# Mutations in a minibinder against a plasmid replication, integration and excision activator

The target is the plasmid replication, integration and excision activator from Streptosporangiales, possibly a single domain of it.

Target sequence: MGIQGRIPVEFGQVFPHGVYATGQAEPLTNFDTKRQEIDKDTGLPVWVVDVYDADPAAKHKASAIRVRVIARECPVLPEPVMGPFRPVEFTGMTVTPYVEVSGKNPQGEPITRIAYSYRATGVQAPNTPAAGRGGARPAAGKDAA

Starting binder sequence: GFKDYSKEEKKKMRRYGREVLEELKRTKNVKKARKLGKKLAKKYKLPEKFTEYMAEQLKQMKNANPPLFSLAIRYYFNQ

This is the structural model for those sequences.
């Protein structure tokens, strides 16, 4: 059985340089119904936090990265640390890989790449741990939903 | 934002960004980067709004954070 659905990941492995939001969390609104989306797996509301990857090598010149936060209440983002930039970390992260078509080459063939949909169950200020964690397993067994 | 500037102005703004970023990386010292930034803004005759924006960002930067500095420039150009 191959990889299916939402793959658990650690924030620091995905965004080793951190990410910054420049706005508030917003409800993810269904375009047609104008109602906030509900996560089918948990029954919880879906919020959106748009962040910029602070990786200097990142090529996200015009676009933020959209992270869907699945939570009962709207996430409260940390205060800005410089200008509008709010440092955020995501907890309970998952990724869903998909094939993104970005155009066509001169032969008319699709140009494709692997892209990622990001979800999380929480938002927090960046942590500065004194030491690493000992052999912890993923906390997938306890579902707070 | 970015569209408000001539090609020559944009080139100088990018050069400013690269040089101050390198100062932050090399020295890990925000005060040195601020001083260099003031000198380069004058040297390159950078647009006043950009200069004020960047000076304010460096003033608010408590510890050297090169990734955030680079992001602040990219953000300014996308506004």
């Amino acid at each position: 059985m191959g990889i299916q659905g939402r793959i658990p990941v650690e924030f620091g492995q995905v965004f080793p340089h951190g990410v910054y939001a420049t706005g508030q969390a917003e409800p993810l609104t269904n375009f047609d119904t104008k109602r906030q989306e509900i996560d089918k797996d948990t029954g919880l509301p879906v919020w959106v936090v748009d962040v910029y990857d602070a990786d200097p090598a990142a090529k996200h010149k015009a676009s933020a990265i959209r992270v869907r936060v699945i939570a009962r209440e709207c996430p409260v983002l940390p205060e800005p640390v410089m200008g509008p930039f709010r440092p955020v970390e995501f907890t309970g992260m998952t990724v869903t890989p998909y094939v993104e078509v970005s155009g066509k080459n001169p032969q008319g063939e699709p140009i494709t790449r692997i892209a990622y949909s990001y979800r999380a169950t929480g938002v927090q200020a960046p942590n500065t741990p004194a030491a690493g964690r000992g052999g912890a397993r993923p906390a997938a067994g306890k579902d707070a939903a | 934002g970015f569209k408000d500037y001539s090609k020559e102005e944009k080139k100088k703004m990018r050069r400013y960004g690269r040089e101050v970023l390198e100062e932050l990386k090399r020295t890990k010292n925000v005060k040195k980067a601020r001083k260099l930034g003031k000198k380069l803004a004058k040297k390159y005759k950078l647009p006043e709004k950009f200069t004020e924006y960047m000076a304010e960002q460096l003033k608010q930067m408590k510890n050297a954070n090169p990734p955030l500095f680079s992001l602040a420039i990219r953000y300014y150009f996308n506004q």

All structures and changes in binding described here are computational predictions, not experimental observations.

## Step 1

Gln57Lys + Leu68Tyr is predicted to be strongly deleterious. In the starting binder, Gln57 lies against target Met82 and hydrogen-bonds to the Gly83 backbone, while Leu68 rests on target Tyr20, Met82 and Phe85. The variant has no reliable placement. A new charge or a bulky phenol may suit this largely nonpolar surface poorly.

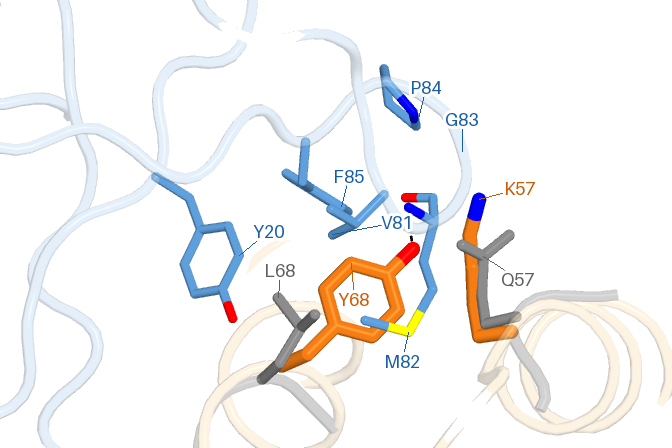
Leu68Tyr and Gln57Lys near target Tyr20, Met82 and Phe85, with old side chains gray, new ones orange and target residues blue. Here and below, any dashes link polar atoms that lie close in one sampled model; some don't hold up in repeat predictions, and the text doesn't count them.

## Step 2

With Gln57Asn + Ala72Tyr + Asn78Asp, the binder is predicted to bind more weakly. Asn57 preserves the glutamine's contacts. Tyr72 extends from target Phe85 to Met82 and Pro84, and binder Phe69 also reaches Met82. Asp78, however, only grazes target Lys61 and Ala62, whereas the asparagine sat against Ala62. Added contact does not guarantee a better design.

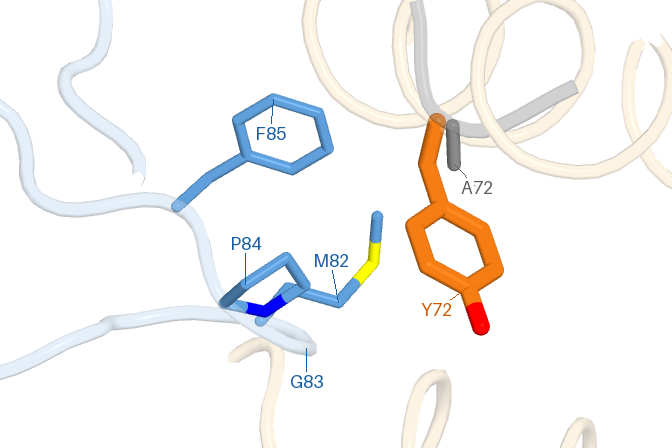
Ala72Tyr beside target Met82, Pro84 and Phe85.

## Step 3

The predicted effect of Leu68Phe + Tyr75Ser + Asn78Glu is strongly negative, and the model cannot position the variant with confidence. Binder Tyr75 originally covers target Thr22, Tyr52 and Phe85, a surface that serine is probably too small to span. The larger side chains at 68 and 78 may also contribute.

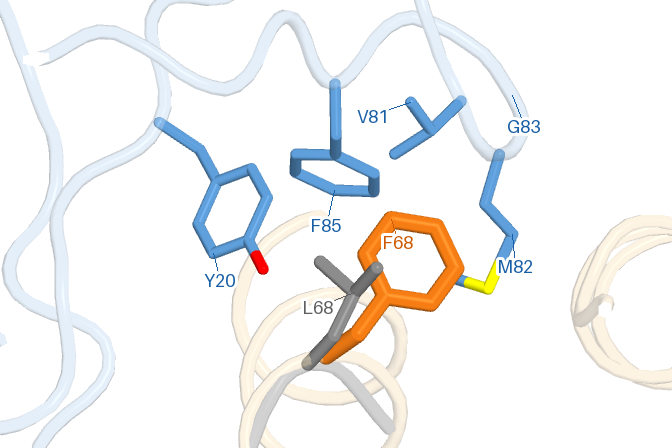
Leu68Phe, overlaid on the earlier design's pose, near target Tyr20, Met82 and Phe85.

## Step 4

Pro67Ile + Arg74Asn is expected to give a much weaker binder. Isoleucine maintains the proline's contact with target Ala54. Arg74 donates a hydrogen bond to the backbone of target Asp53, but the shorter asparagine merely brushes target Lys61. Losing that bond is a plausible cause, although the two mutations are not separated.

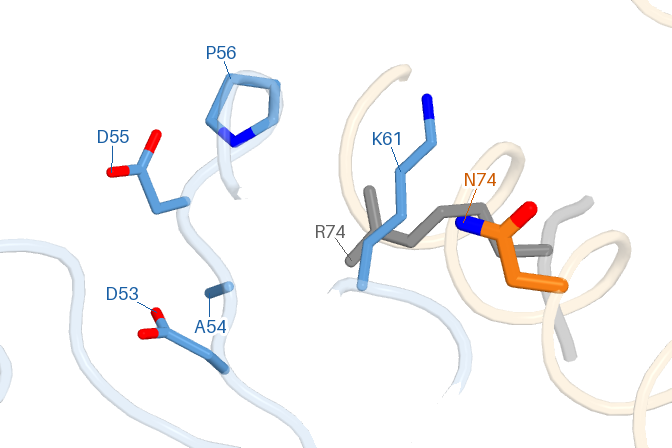
Arg74Asn near target Asp53 and Lys61.

## Step 5

Met61Phe + Pro67Met makes binding far less likely, by the model. Binder Met61 lies in a loop against target Met82, and Pro67, at the start of helix 4, meets target Ala54. No dependable complex emerges. Both replacements are larger and might crowd the interface, and removing proline may also loosen the local backbone.

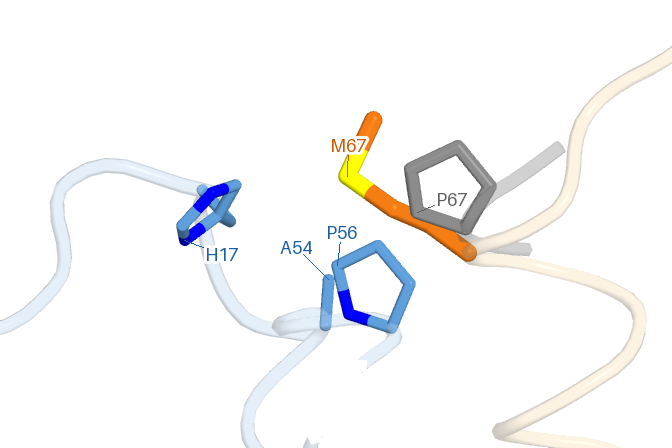
Pro67Met near target His17, Ala54 and Pro56.

## Step 6

Pro67Asp + Tyr75Asn + Asn78His is predicted to be deleterious. Asp67 keeps the contact with target Ala54 and adds a hydrogen bond to His17, binder Arg74 gains one to the target's Asp55 backbone, and His78 stays against target Ala62. However, Asn75 retains only Phe85 of the tyrosine's partners, and binder Gln57 loses its bond to Gly83. These losses may outweigh the new polar contacts.

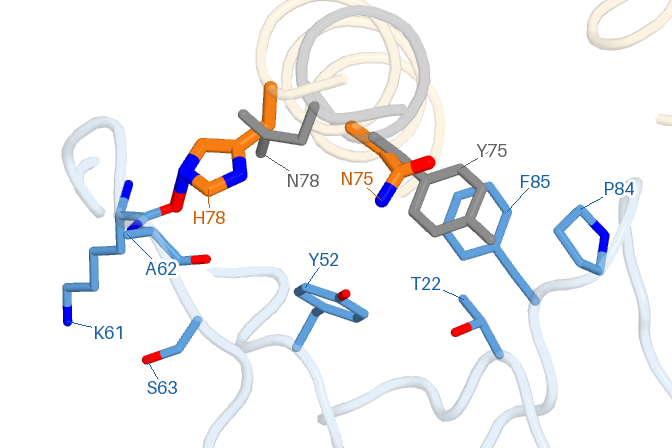
Tyr75Asn and Asn78His with target Thr22, Tyr52, Ala62 and Phe85.

## Step 7

The Leu68Phe + Leu71Phe + Asn78Thr variant is predicted to bind much more weakly and has no well-defined pose. Leu71 normally nestles against target Tyr20, Tyr52 and Phe85, one helical turn from Leu68. Phenylalanine preserves hydrophobicity, but two rigid rings may not fit where the leucines do. The role of Thr78 is unresolved.

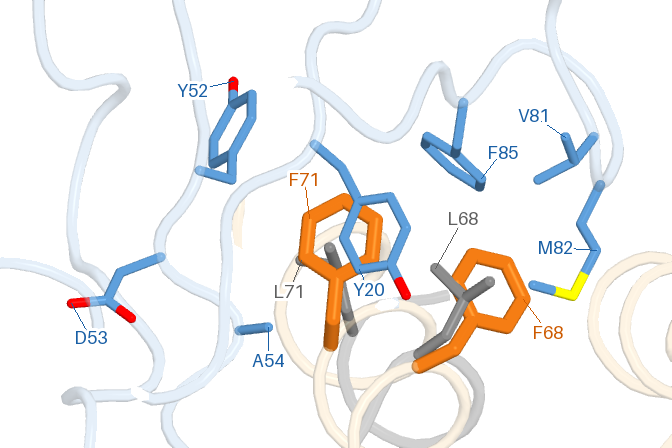
Leu71Phe and Leu68Phe among target Tyr20, Tyr52, Met82 and Phe85.

## Step 8

For Gln57Ala + Leu71Lys + Arg74Lys, the predicted effect is strongly negative. The bound arrangement is uncertain, so explanations rest on the earlier contacts. Alanine removes most of the side chain facing target Met82, Lys71 brings a charge to the target's aromatic cluster, and Lys74 remains positive but lacks arginine's hydrogen-bonding geometry.

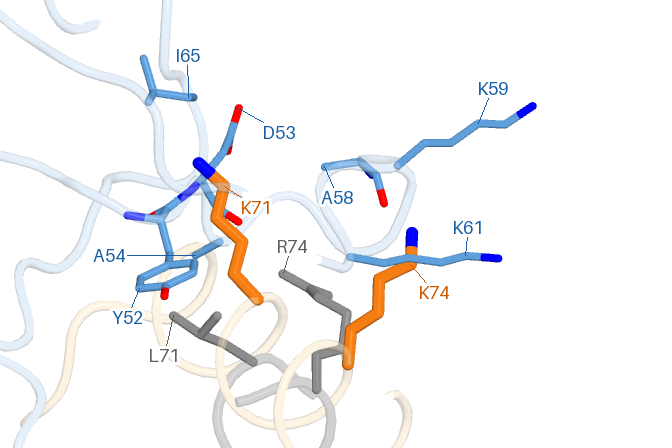
Leu71Lys and Arg74Lys, overlaid on the earlier design's pose, near target Tyr52, Asp53 and Ala54.

## Step 9

Phe2Arg + Lys25Glu + Ser70Lys is expected to produce a far weaker binder, again without a trustworthy placement. None of these binder positions touches the target consistently, so the contacts do not explain the result. An indirect effect on the binder's fold or charge is possible.

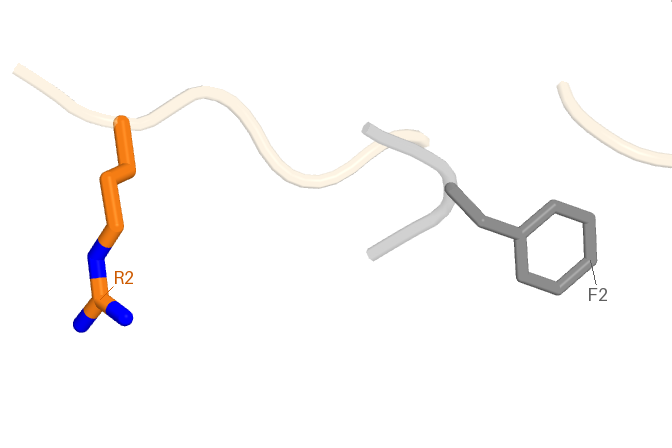
Phe2Arg, overlaid on the earlier design's pose, with no target residue close enough to be drawn.

## Step 10

With Gln57Met + Phe77Leu, the binder is predicted to bind more tightly. Met57, in helix 3, gives up the glutamine's hydrogen bond and instead lies against both target Met82 and Gly83. A flexible nonpolar chain plausibly suits this loop. Position 77 makes no lasting target contact before or after, but an indirect contribution cannot be excluded. Both mutations are carried forward in the best design so far.

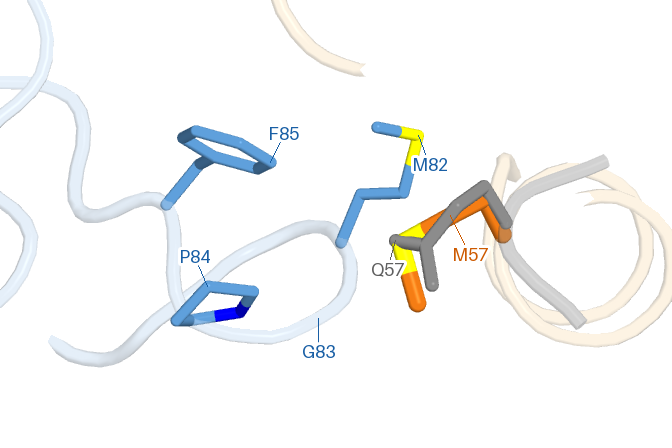
Gln57Met beside target Met82, Gly83, Pro84 and Phe85.

## Step 11

Relative to this updated design, Leu71Lys + Arg74Gln is predicted to be highly deleterious, and no convincing complex forms. As in step 8, a charged group replaces the leucine facing target Tyr20, Tyr52 and Phe85. Glutamine can donate hydrogen bonds but may be too short to reach the target's Asp53 backbone.

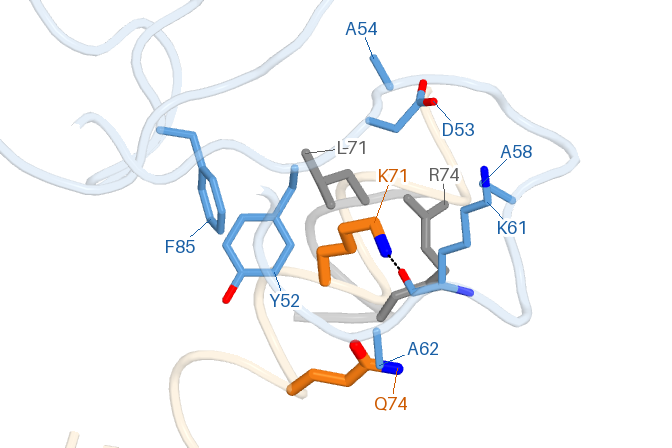
Leu71Lys and Arg74Gln near target Tyr52, Asp53 and Phe85.

## Step 12

Leu68Phe + Arg74Glu is much less likely to bind, by the model, which finds no secure position for it. Glutamate cannot ordinarily donate the hydrogen bond that arginine makes, and it could be repelled by target Asp53 and Asp55. Phe68 may add crowding near target Tyr20 and Met82.

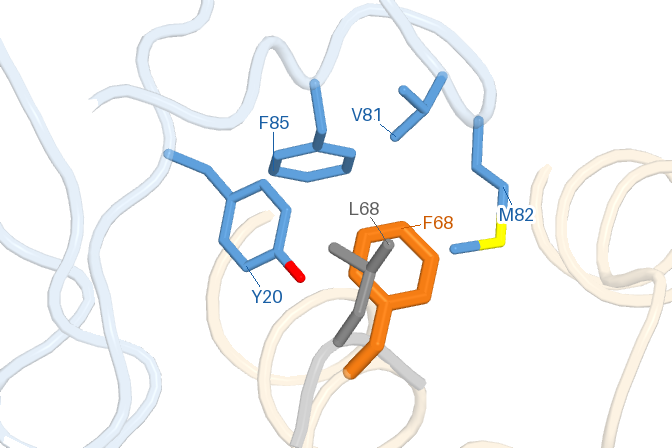
Leu68Phe near target Tyr20, Val81, Met82 and Phe85.

## Step 13

Leu21Ala + Lys25Glu + Pro67Asp is predicted to be beneficial. Asp67 stays against target Ala54 and hydrogen-bonds to His17, which proline cannot do. The same bond appears in step 6, but here binder Tyr75 is intact. Positions 21 and 25, in helix 1, have no persistent target contact. The new bond is thus the most visible explanation, though it is not tested alone. All three mutations join the best design so far.

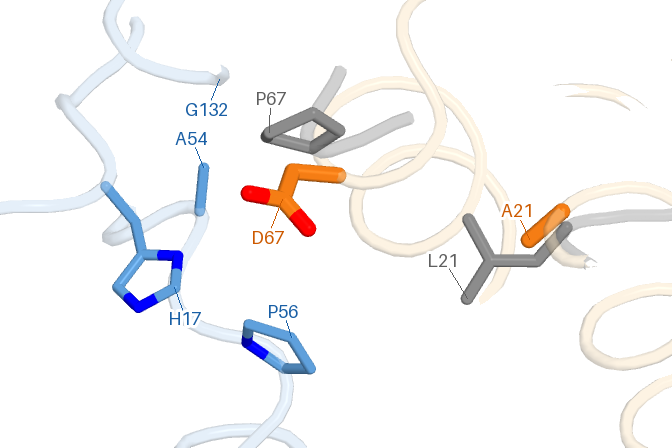
Pro67Asp and Leu21Ala, with the old binder overlaid on the new pose, showing target His17, Ala54 and Pro56.

## Step 14

A large negative effect is predicted for Lys59Glu + Leu71Gln + Arg74Tyr, whose placement is unreliable. Binder Lys59 has no regular target partner. The likelier liabilities are a polar amide facing the target's aromatic rings at 71 and the removal of the arginine that bonds to target Asp53.

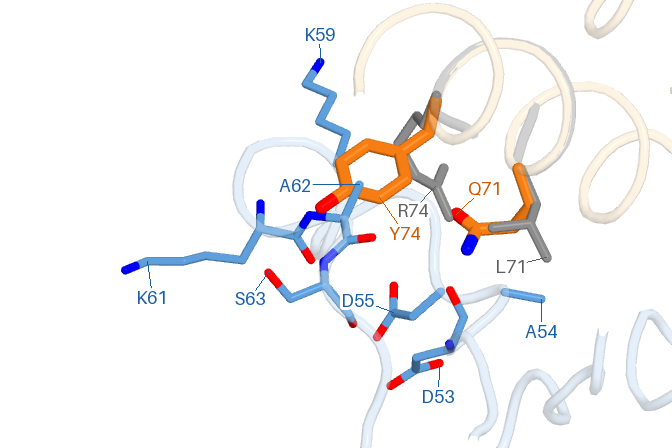
Leu71Gln and Arg74Tyr, overlaid on the earlier design's pose, near target Asp53, Ala54 and Lys61.

## Step 15

The Glu56Asp + Leu68Phe + Ala72Gly variant is predicted to bind far more weakly, in a shifted pose. Phe68 keeps target Tyr20 and Met82 but exchanges Phe85 for Tyr52 and Ala54. Gly72 only skims target Pro84 and Phe85, and position 56 remains out of steady contact.

Binder Tyr53, Met57 and Gln60 pick up contacts with target Gly83, Phe85 and Val81, respectively. Meanwhile, hydrogen bonds from binder Gln60, Asn65 and Asp67 to target Gly83, Tyr20 and His17 disappear. Added bulk at 68 and lost bulk at 72 may together displace the binder.

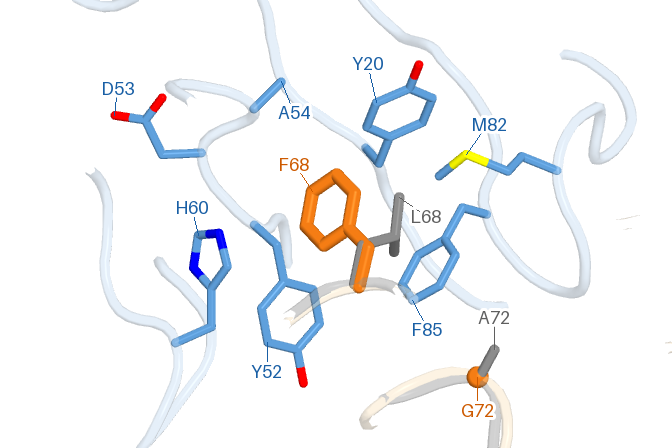
Leu68Phe and Ala72Gly, with the old binder overlaid on the new pose, near target Tyr20, Tyr52, Met82 and Phe85.

## Step 16

Gln60Met + Arg74Tyr is expected to yield a much weaker binder. Met60 still touches target Met82 but loses the hydrogen bond to Gly83, and Tyr74 makes no stable contact. The binder moves, with its Tyr53, Met57 and Ala72 newly meeting target Gly83, Phe85 and Pro84. Binder Asn65 and Asp67 lose their hydrogen bonds, and Leu71 leaves target Tyr20. The bonds from Gln60 and Arg74 may therefore help hold the orientation.

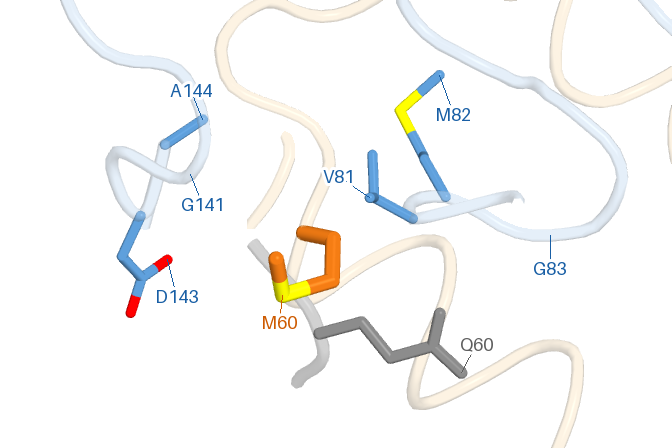
Gln60Met beside target Val81, Met82 and Gly83.

## Step 17

Met57Gly + Leu68Gln is predicted to be severely deleterious, leaving the bound geometry undetermined. Glycine removes the side chain lying on target Met82 and Gly83 and may destabilize helix 3. Glutamine makes position 68 polar where it faces target Tyr20, Met82 and Phe85.

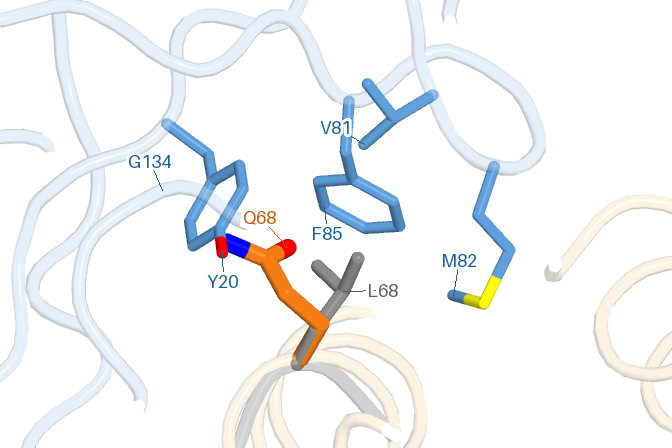
Leu68Gln, overlaid on the earlier design's pose, near target Tyr20, Met82 and Phe85.

## Step 18

With Gln60Val + Lys62Tyr + Leu68Phe, binding is far less likely, by the model, and no credible pose is obtained. Valine cannot reproduce the side-chain hydrogen bond to target Gly83, while binder Lys62 has no sustained target contact to lose. Every Phe68 variant fares much worse, although each carries other mutations.

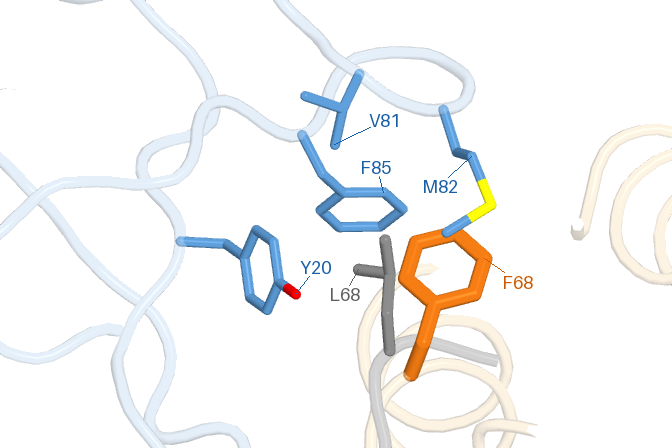
Leu68Phe with target Tyr20, Val81, Met82 and Phe85.

## Final design

The best design overall is that of step 13, carrying Leu21Ala + Lys25Glu + Gln57Met + Pro67Asp + Phe77Leu. It is predicted to bind much more tightly than the starting binder, with a confidently modelled interface.

Final binder sequence: GFKDYSKEEKKKMRRYGREVAEELERTKNVKKARKLGKKLAKKYKLPEKFTEYMAEMLKQMKNANPDLFSLAIRYYLNQ

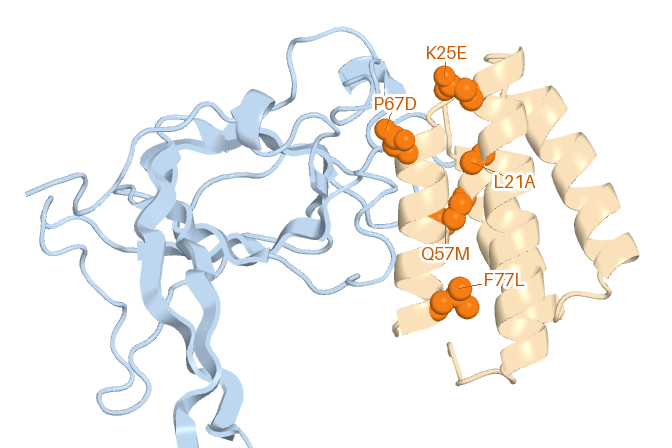
The whole final complex, with the target pale blue, the binder pale orange and side chains that differ from the start as orange spheres.

## What the predictions favor

Because mutations always come in combination, preferences at single positions are inferences. The predictions favor a closely fitted hydrophobic center on helix 4: binder Leu68 and Leu71, a small Ala72 and an aromatic Tyr75, together covering target Tyr20, Thr22, Tyr52, Met82 and Phe85. Flexible methionines at binder positions 57 and 61 extend this surface along target Met82.

Around that center, the model favors hydrogen bonds from binder Gln60 to the target's Gly83 backbone, Asn65 to Tyr20, Asp67 to His17 and Arg74 to the Asp53 backbone.

The predictions disfavor aromatic or polar replacements for the two central leucines, small polar residues at 75, nonpolar residues at 60 and every tested substitute for Arg74. They also give no support to extra packing that shifts the binder and breaks the surrounding hydrogen bonds.